Recognition of a phage regulatory protein by a nanobody

The starting design was a 121-residue nanobody that lay against a helix and a neighboring strand of its target, a phage regulatory protein from Enterobacterales. All structures and outcomes described here were model predictions, not experimental results.

Target sequence: MTELITIKIPRETVTVKEFAAFEGMSVHTVYKWTADGRLDIAPKVINKDKKRPGGKTKILYAMYKAKQAAMSLGHSRFQIVISA

Starting nanobody sequence: QVQLVESGGGLVQPGGSLRLSCAASGIIFKIILSGWYRQAPGKQRELVARSESDIRLEYADSVKGRFTISRDNDKSTVYLQMNSLKPEDTAVYYCNILVYIRSQKKFVGSWGQGTQVTVSS

A model of the two together, with the target as the first chain:
């Protein structure tokens, strides 16, 4: 059995600003990644009082860290754990 | 825990074909990312093919047009169809799968043990 690596993250989803802070990136770059389809985003909730989606973009952070780990960890196994 | 069982390797002549399989077993899950890597003796492991969803496919330049990655979600199995094999393709091929386990809300990444592919005249 190969070594199991545990990756701890603060939340399953995060805002663009939070992602930028956690990953050490500019907010501009994070918005570009969401537009380019490099980041998975949660479906937006449509505000019934307005005809367009409301609220902040939510990035699927657990998915991002899982894909990042899968691409970067050689022969290792891993799991994602959310820290309260 | 997710276990990966690789099969389909072997000895083949140049120009031949092989289909590698990587069956994932465990509790109910969805395959998020799947890939095949290879390692020849004395070399670093290299990406051969990777799939993220059915619409994002990446192939090493040396295998484009000859190899095809695919999957069967009902069988939780990932495939690599290798056509027009060359001696340069000789290596141990490793399956790498990222899965989401719905019942546990958990992402798990795993590697197979590898299967030998040998292409020689």

Residues are numbered sequentially along each chain, without an antibody numbering scheme. The binder's CDR1 and CDR2 met the target helix at M63, K67 and M71. CDR3 covered the same helix and reached the strand from F78 to I80, while framework residue W111 rested on the target's loop at G74 and H75. Each step was compared with the baseline, the best design up to that point.

The first step was L33M+G109L. In CDR1, L33 had only grazed the target's K67, A70 and M71; in CDR3, G109 had shared a backbone hydrogen bond with the target's F78. Should both replacements be made, the prediction ran, recognition would improve, and the variant became the baseline. M33 packed on K67 and M71, and L109 on A70 and I80. The pose shifted, costing some CDR3 contacts with the strand. Added nonpolar contact probably outweighed those losses, though neither replacement could be credited separately.

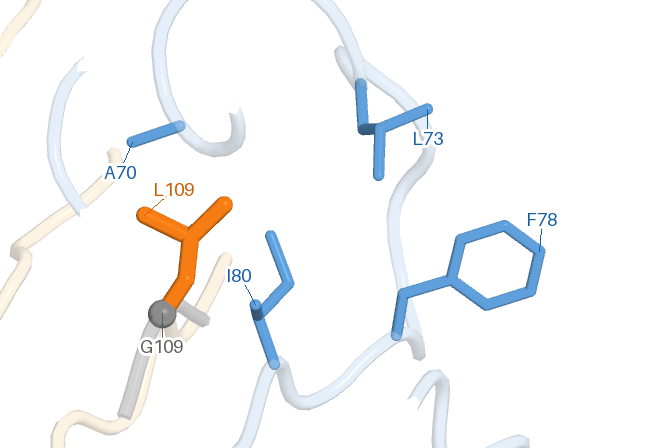
G109L beside target A70, L73, F78 and I80, with the old side chain gray, the new one orange and target residues blue. Here and below, any dashes link polar atoms that lie close in one sampled model; the discussion ignores those that don't recur across predictions.

R50K changed a CDR2 arginine that lay against the target's M71. In our computational screen, it was predicted to weaken binding. The variant had no reliable pose. Lysine kept the charge, so the arginine's reach or its flat guanidinium group may have mattered.

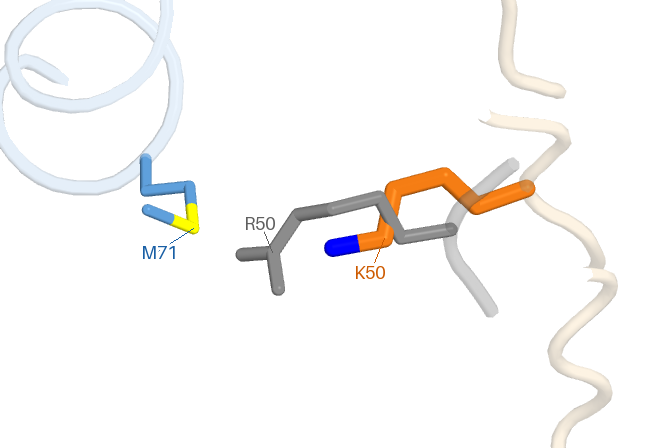
R50K with target M71.

F107M+V108Y altered neighbors in CDR3, where F107 had covered the target's A62, M63 and A66, and V108 had touched Q79. The computed verdict was probably a worse binder. Its placement was uncertain, and either the loss of one ring or the bulk of a new one could have been responsible.

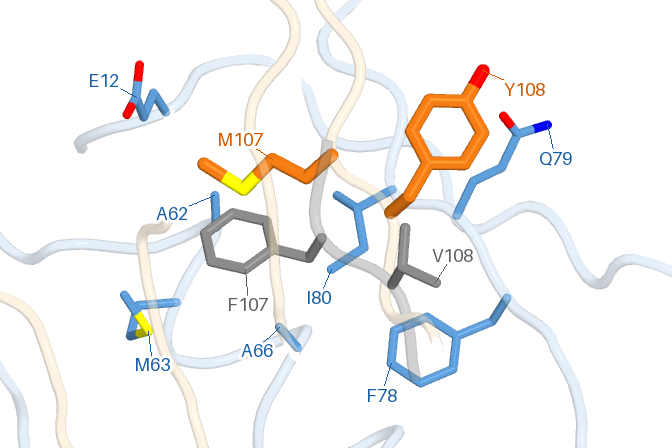
F107M+V108Y with target E12, A62, M63, A66, F78, Q79 and I80.

K105L replaced a CDR3 lysine that had no steady contact with the target. Taken on its own, it appeared to disfavor predicted binding. The leucine merely brushed the target's I80, V81 and I82, while the binder's K106 and F107 gained hydrogen bonds to Q79 and I80, respectively. These contacts did not explain the decline.

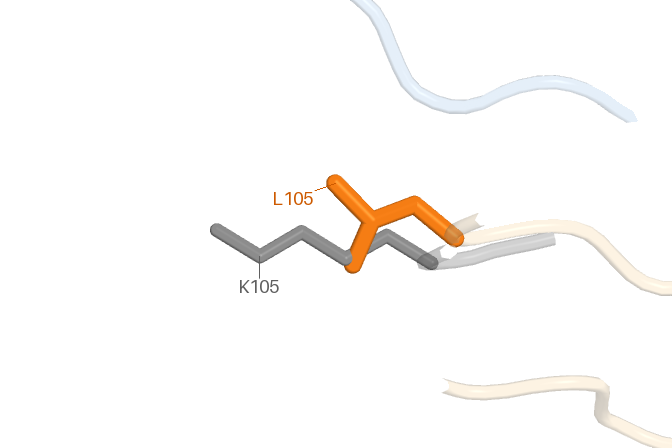
K105L, with no target residue near enough to be drawn.

L109M exchanged the leucine resting on the target's A70 and I80. With this replacement, recognition was expected to continue about unaltered, and leucine stayed. The methionine packed on A70 and F78 and restored the backbone bond with F78. Other CDR3 contacts with the strand formed, but the binder's R50 left M71. The site seemed to accept either nonpolar side chain.

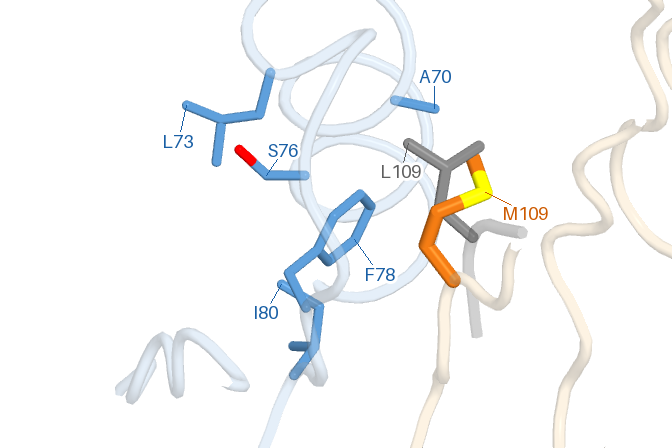
L109M with target A70, L73, S76, F78 and I80.

L98Y+V108S involved two CDR3 residues, L98 on the target's helix at A66 and K67, and V108 on its strand at Q79. The screen predicted much weaker binding. No dependable pose emerged. Tyrosine may have crowded the helix, and serine offered less nonpolar surface, but this step could not separate the effects.

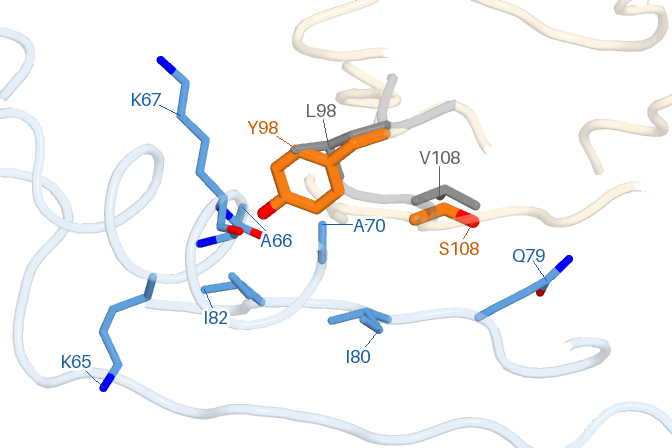
L98Y+V108S laid onto the earlier design's pose, with target K65, A66, K67, A70, Q79, I80 and I82.

L98K+L109D placed charges where leucines had met the target, L98 at A66 and K67, and L109 at A70 and I80. The model marked the variant as probably a far worse binder. It could not be positioned with confidence. Burying charges on a largely nonpolar patch is costly, and the lysine might also have been repelled by the target's K67.

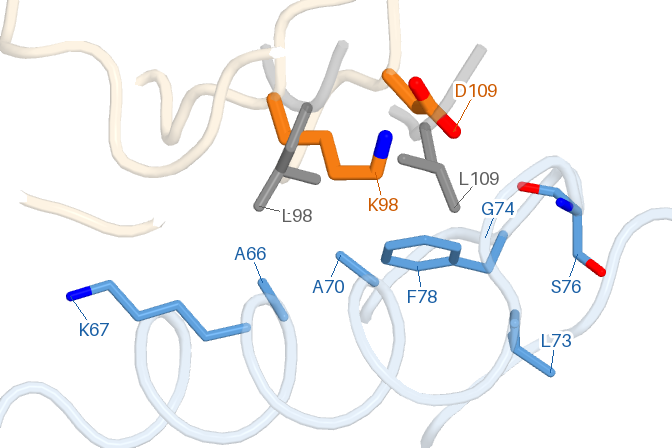
L98K+L109D with target A66, K67, A70, L73, G74, S76 and F78.

F107Q exchanged the ring lying over the target's A62, M63 and A66 for an amide. By itself, it appeared strongly unfavorable to modelled binding. The pose became uncertain. Alanine and methionine side chains offer an amide little to bond with, so glutamine probably made a poor cover for them.

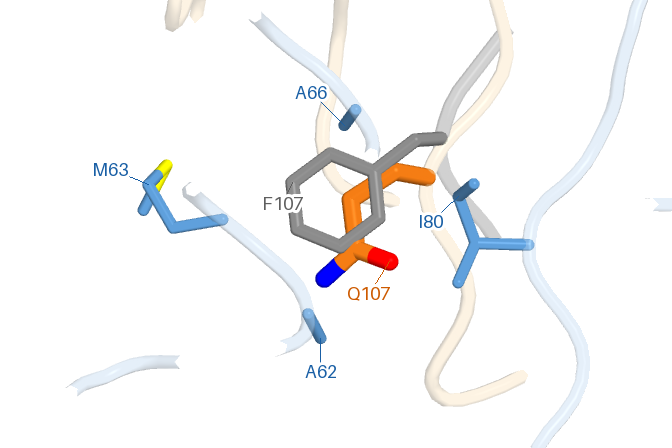
F107Q with target A62, M63, A66 and I80.

E52Y+F107V changed that same ring along with E52 in CDR2, which had packed against the target's K67 and formed a salt bridge with it. Were both replacements made, recognition was expected to deteriorate sharply. No trustworthy complex resulted. Valine may have been too small to cover the helix, though the tyrosine could also have contributed.

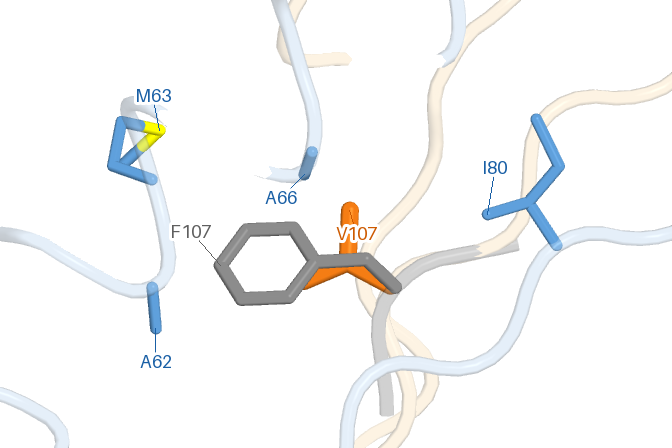
F107V laid onto the earlier design's pose, with target A62, M63, A66 and I80.

R50M returned to the binder's arginine beside target M71. In the screen, it was predicted to weaken binding. Again the pose was unreliable. Neither lysine's charge nor methionine's nonpolar chain had substituted for arginine, suggesting a need for its particular shape or hydrogen bonding that the M71 contact alone did not explain.

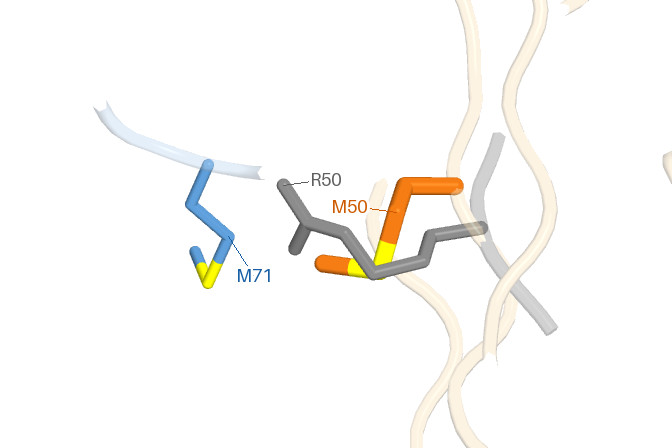
R50M with target M71.

K105P+F107Y paired a position lacking steady target contact with the ring on the target's A62, M63 and A66. The computed assessment was probably a neutral change, and the baseline stood. The proline likewise made no lasting contact, and the tyrosine covered the same residues as phenylalanine. Among the variants at position 107, only this one kept a ring and held its ground, suggesting a preference for an aromatic side chain.

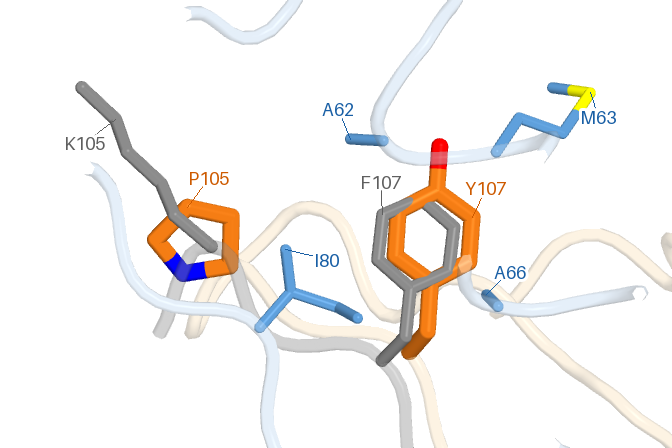
K105P+F107Y with target A62, M63, A66 and I80.

E52L replaced the glutamate that formed the salt bridge with the target's K67. On its own, it appeared to favor predicted binding greatly, and it entered the baseline. L52 packed on the target's M71 and hydrogen-bonded to K67 through its backbone, while the binder's R56 lost a bond to the backbone of target G37. Nonpolar packing was probably worth more here than the ion pair, especially as the glutamate had sat near the target's like-charged D40 in the starting design.

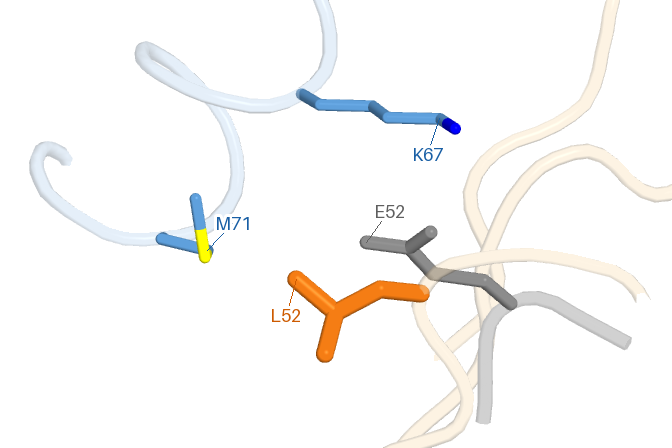
E52L with target K67 and M71.

L98Y was next tried alone, at a leucine now touching the target's A66, K67 and A70. Should it be made, the model indicated, recognition would deteriorate severely. The variant found no convincing pose. Tyrosine was thus sufficient for a large loss, plausibly because its rigid ring did not fit against the helix.

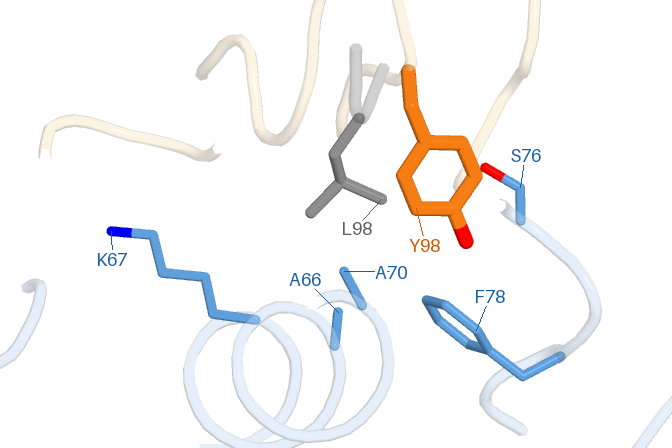
L98Y with target A66, K67, A70, S76 and F78.

R56F changed a CDR2 arginine that lay against the target's R38, positive charge beside positive charge. Our screen predicted stronger binding, and the replacement was carried forward. F56 packed on the target's D36, G37 and R38. The binder's S53 and I55 also engaged G37, and its K106 packed on Q79. Relief of repulsion and a flat ring against this stretch probably both helped.

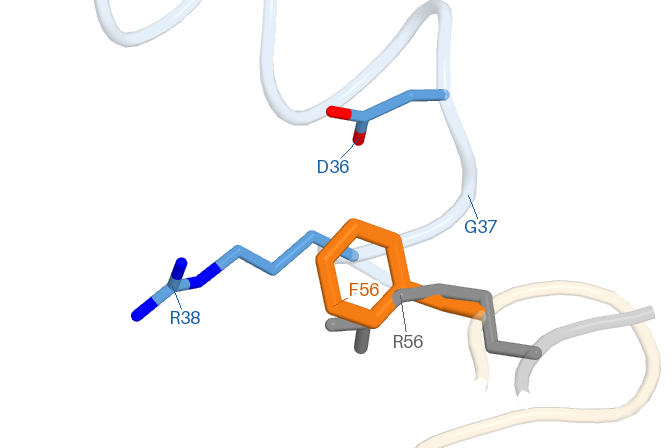
R56F with target D36, G37 and R38.

I32V shortened a CDR1 side chain in contact with the target's M63 and K67. The prediction read as probably a worse binder. Valine kept both partners and added a backbone hydrogen bond to K67, and the binder's F107 gained contact with A62. However, the binder's V2, Y94 and K106 lost contacts with the target's R77, H75 and Q79, respectively. The missing methyl group may have altered how the nanobody sat.

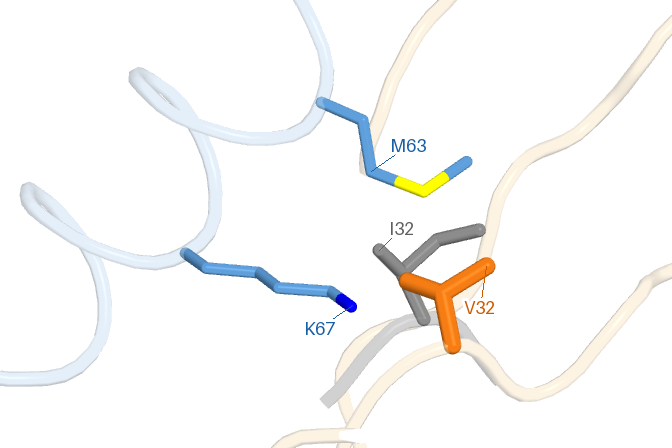
I32V with target M63 and K67.

L52M+S110R changed L52, which packed on the target's R38 and M71 and bonded to K67 through its backbone, and S110 in CDR3, which skimmed the target's R77. Taken together, the replacements appeared to disfavor computed binding. M52 kept K67 and M71 but lost R38, and R110 found no steady partner. The binder's V2, Y94 and K106 again lost contacts. Poorer fit at position 52 or repulsion from R77 could each have been the cause.

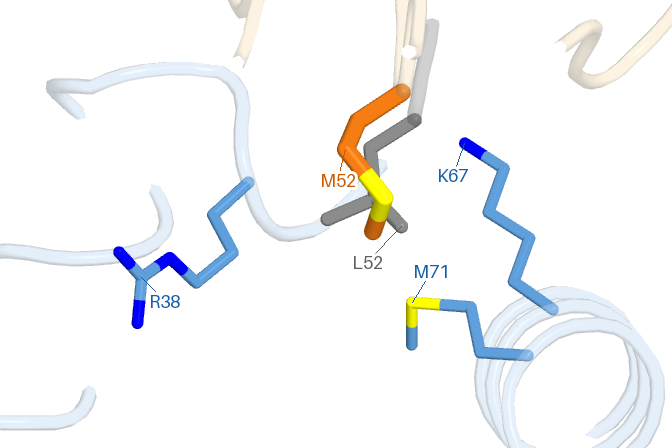
L52M with target R38, K67 and M71.

F29A removed a CDR1 ring that had no steady target contact. Were it made, recognition was predicted to deteriorate greatly. Alanine made no steady contact either. The binder's F107 gained packing on A62 and I80, but framework residues V2, R45 and Y94 lost contacts with the target's R77 and H75. The phenylalanine may have supported the shape of CDR1 and so acted indirectly.

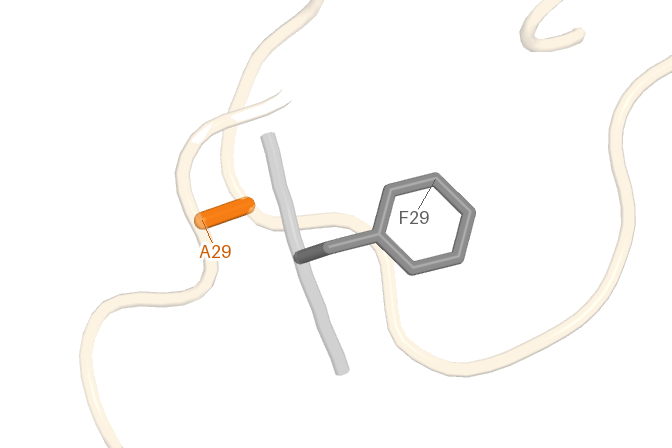
F29A, with no target residue near enough to be drawn.

F56W enlarged the ring lying on the target's D36, G37 and R38. In the screen, it was predicted to weaken binding substantially. Tryptophan retained only R38, and the binder's V2 and Y94 lost their contacts with R77 and H75. The indole was probably too large to lie where the phenyl ring had.

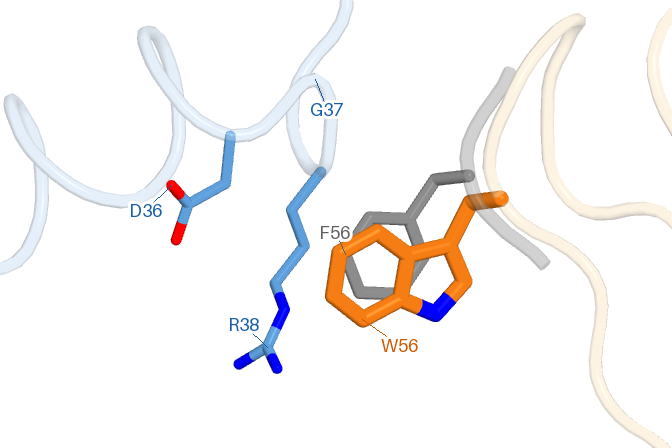
F56W with target D36, G37 and R38.

The best design overall carried L33M+E52L+R56F+G109L. It was predicted to bind far better than the starting design, with a confidently modelled interface.

Final nanobody sequence: QVQLVESGGGLVQPGGSLRLSCAASGIIFKIIMSGWYRQAPGKQRELVARSLSDIFLEYADSVKGRFTISRDNDKSTVYLQMNSLKPEDTAVYYCNILVYIRSQKKFVLSWGQGTQVTVSS

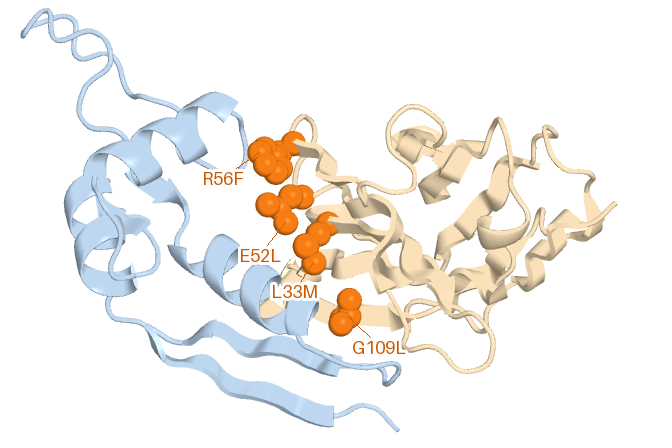
The final complex, with the target pale blue, the binder pale orange and side chains that differ from the start shown as orange spheres.

For this target, the predictions favored nonpolar cover of the helix from A62 to M71. On the binder, that meant isoleucine at 32, leucine at 52 and 98, an aromatic ring at 107, and leucine or methionine at 109, with methionine at 33 supported only as part of a pair. Phenylalanine at 56 suited the target's D36 to R38, and arginine was preferred at 50. In the final model, the backbones of binder residues 107 and 109 bonded to the target's strand at I80 and F78, while framework residues R45, Y94 and W111 held the loop around H75.

The predictions disfavored oversized rings at 56 and 98, glutamine at 107, charges introduced together at 98 and 109, and a positive charge facing the target's R38. They also favored keeping F29 and avoiding leucine at 105, although neither position made steady contact with the target.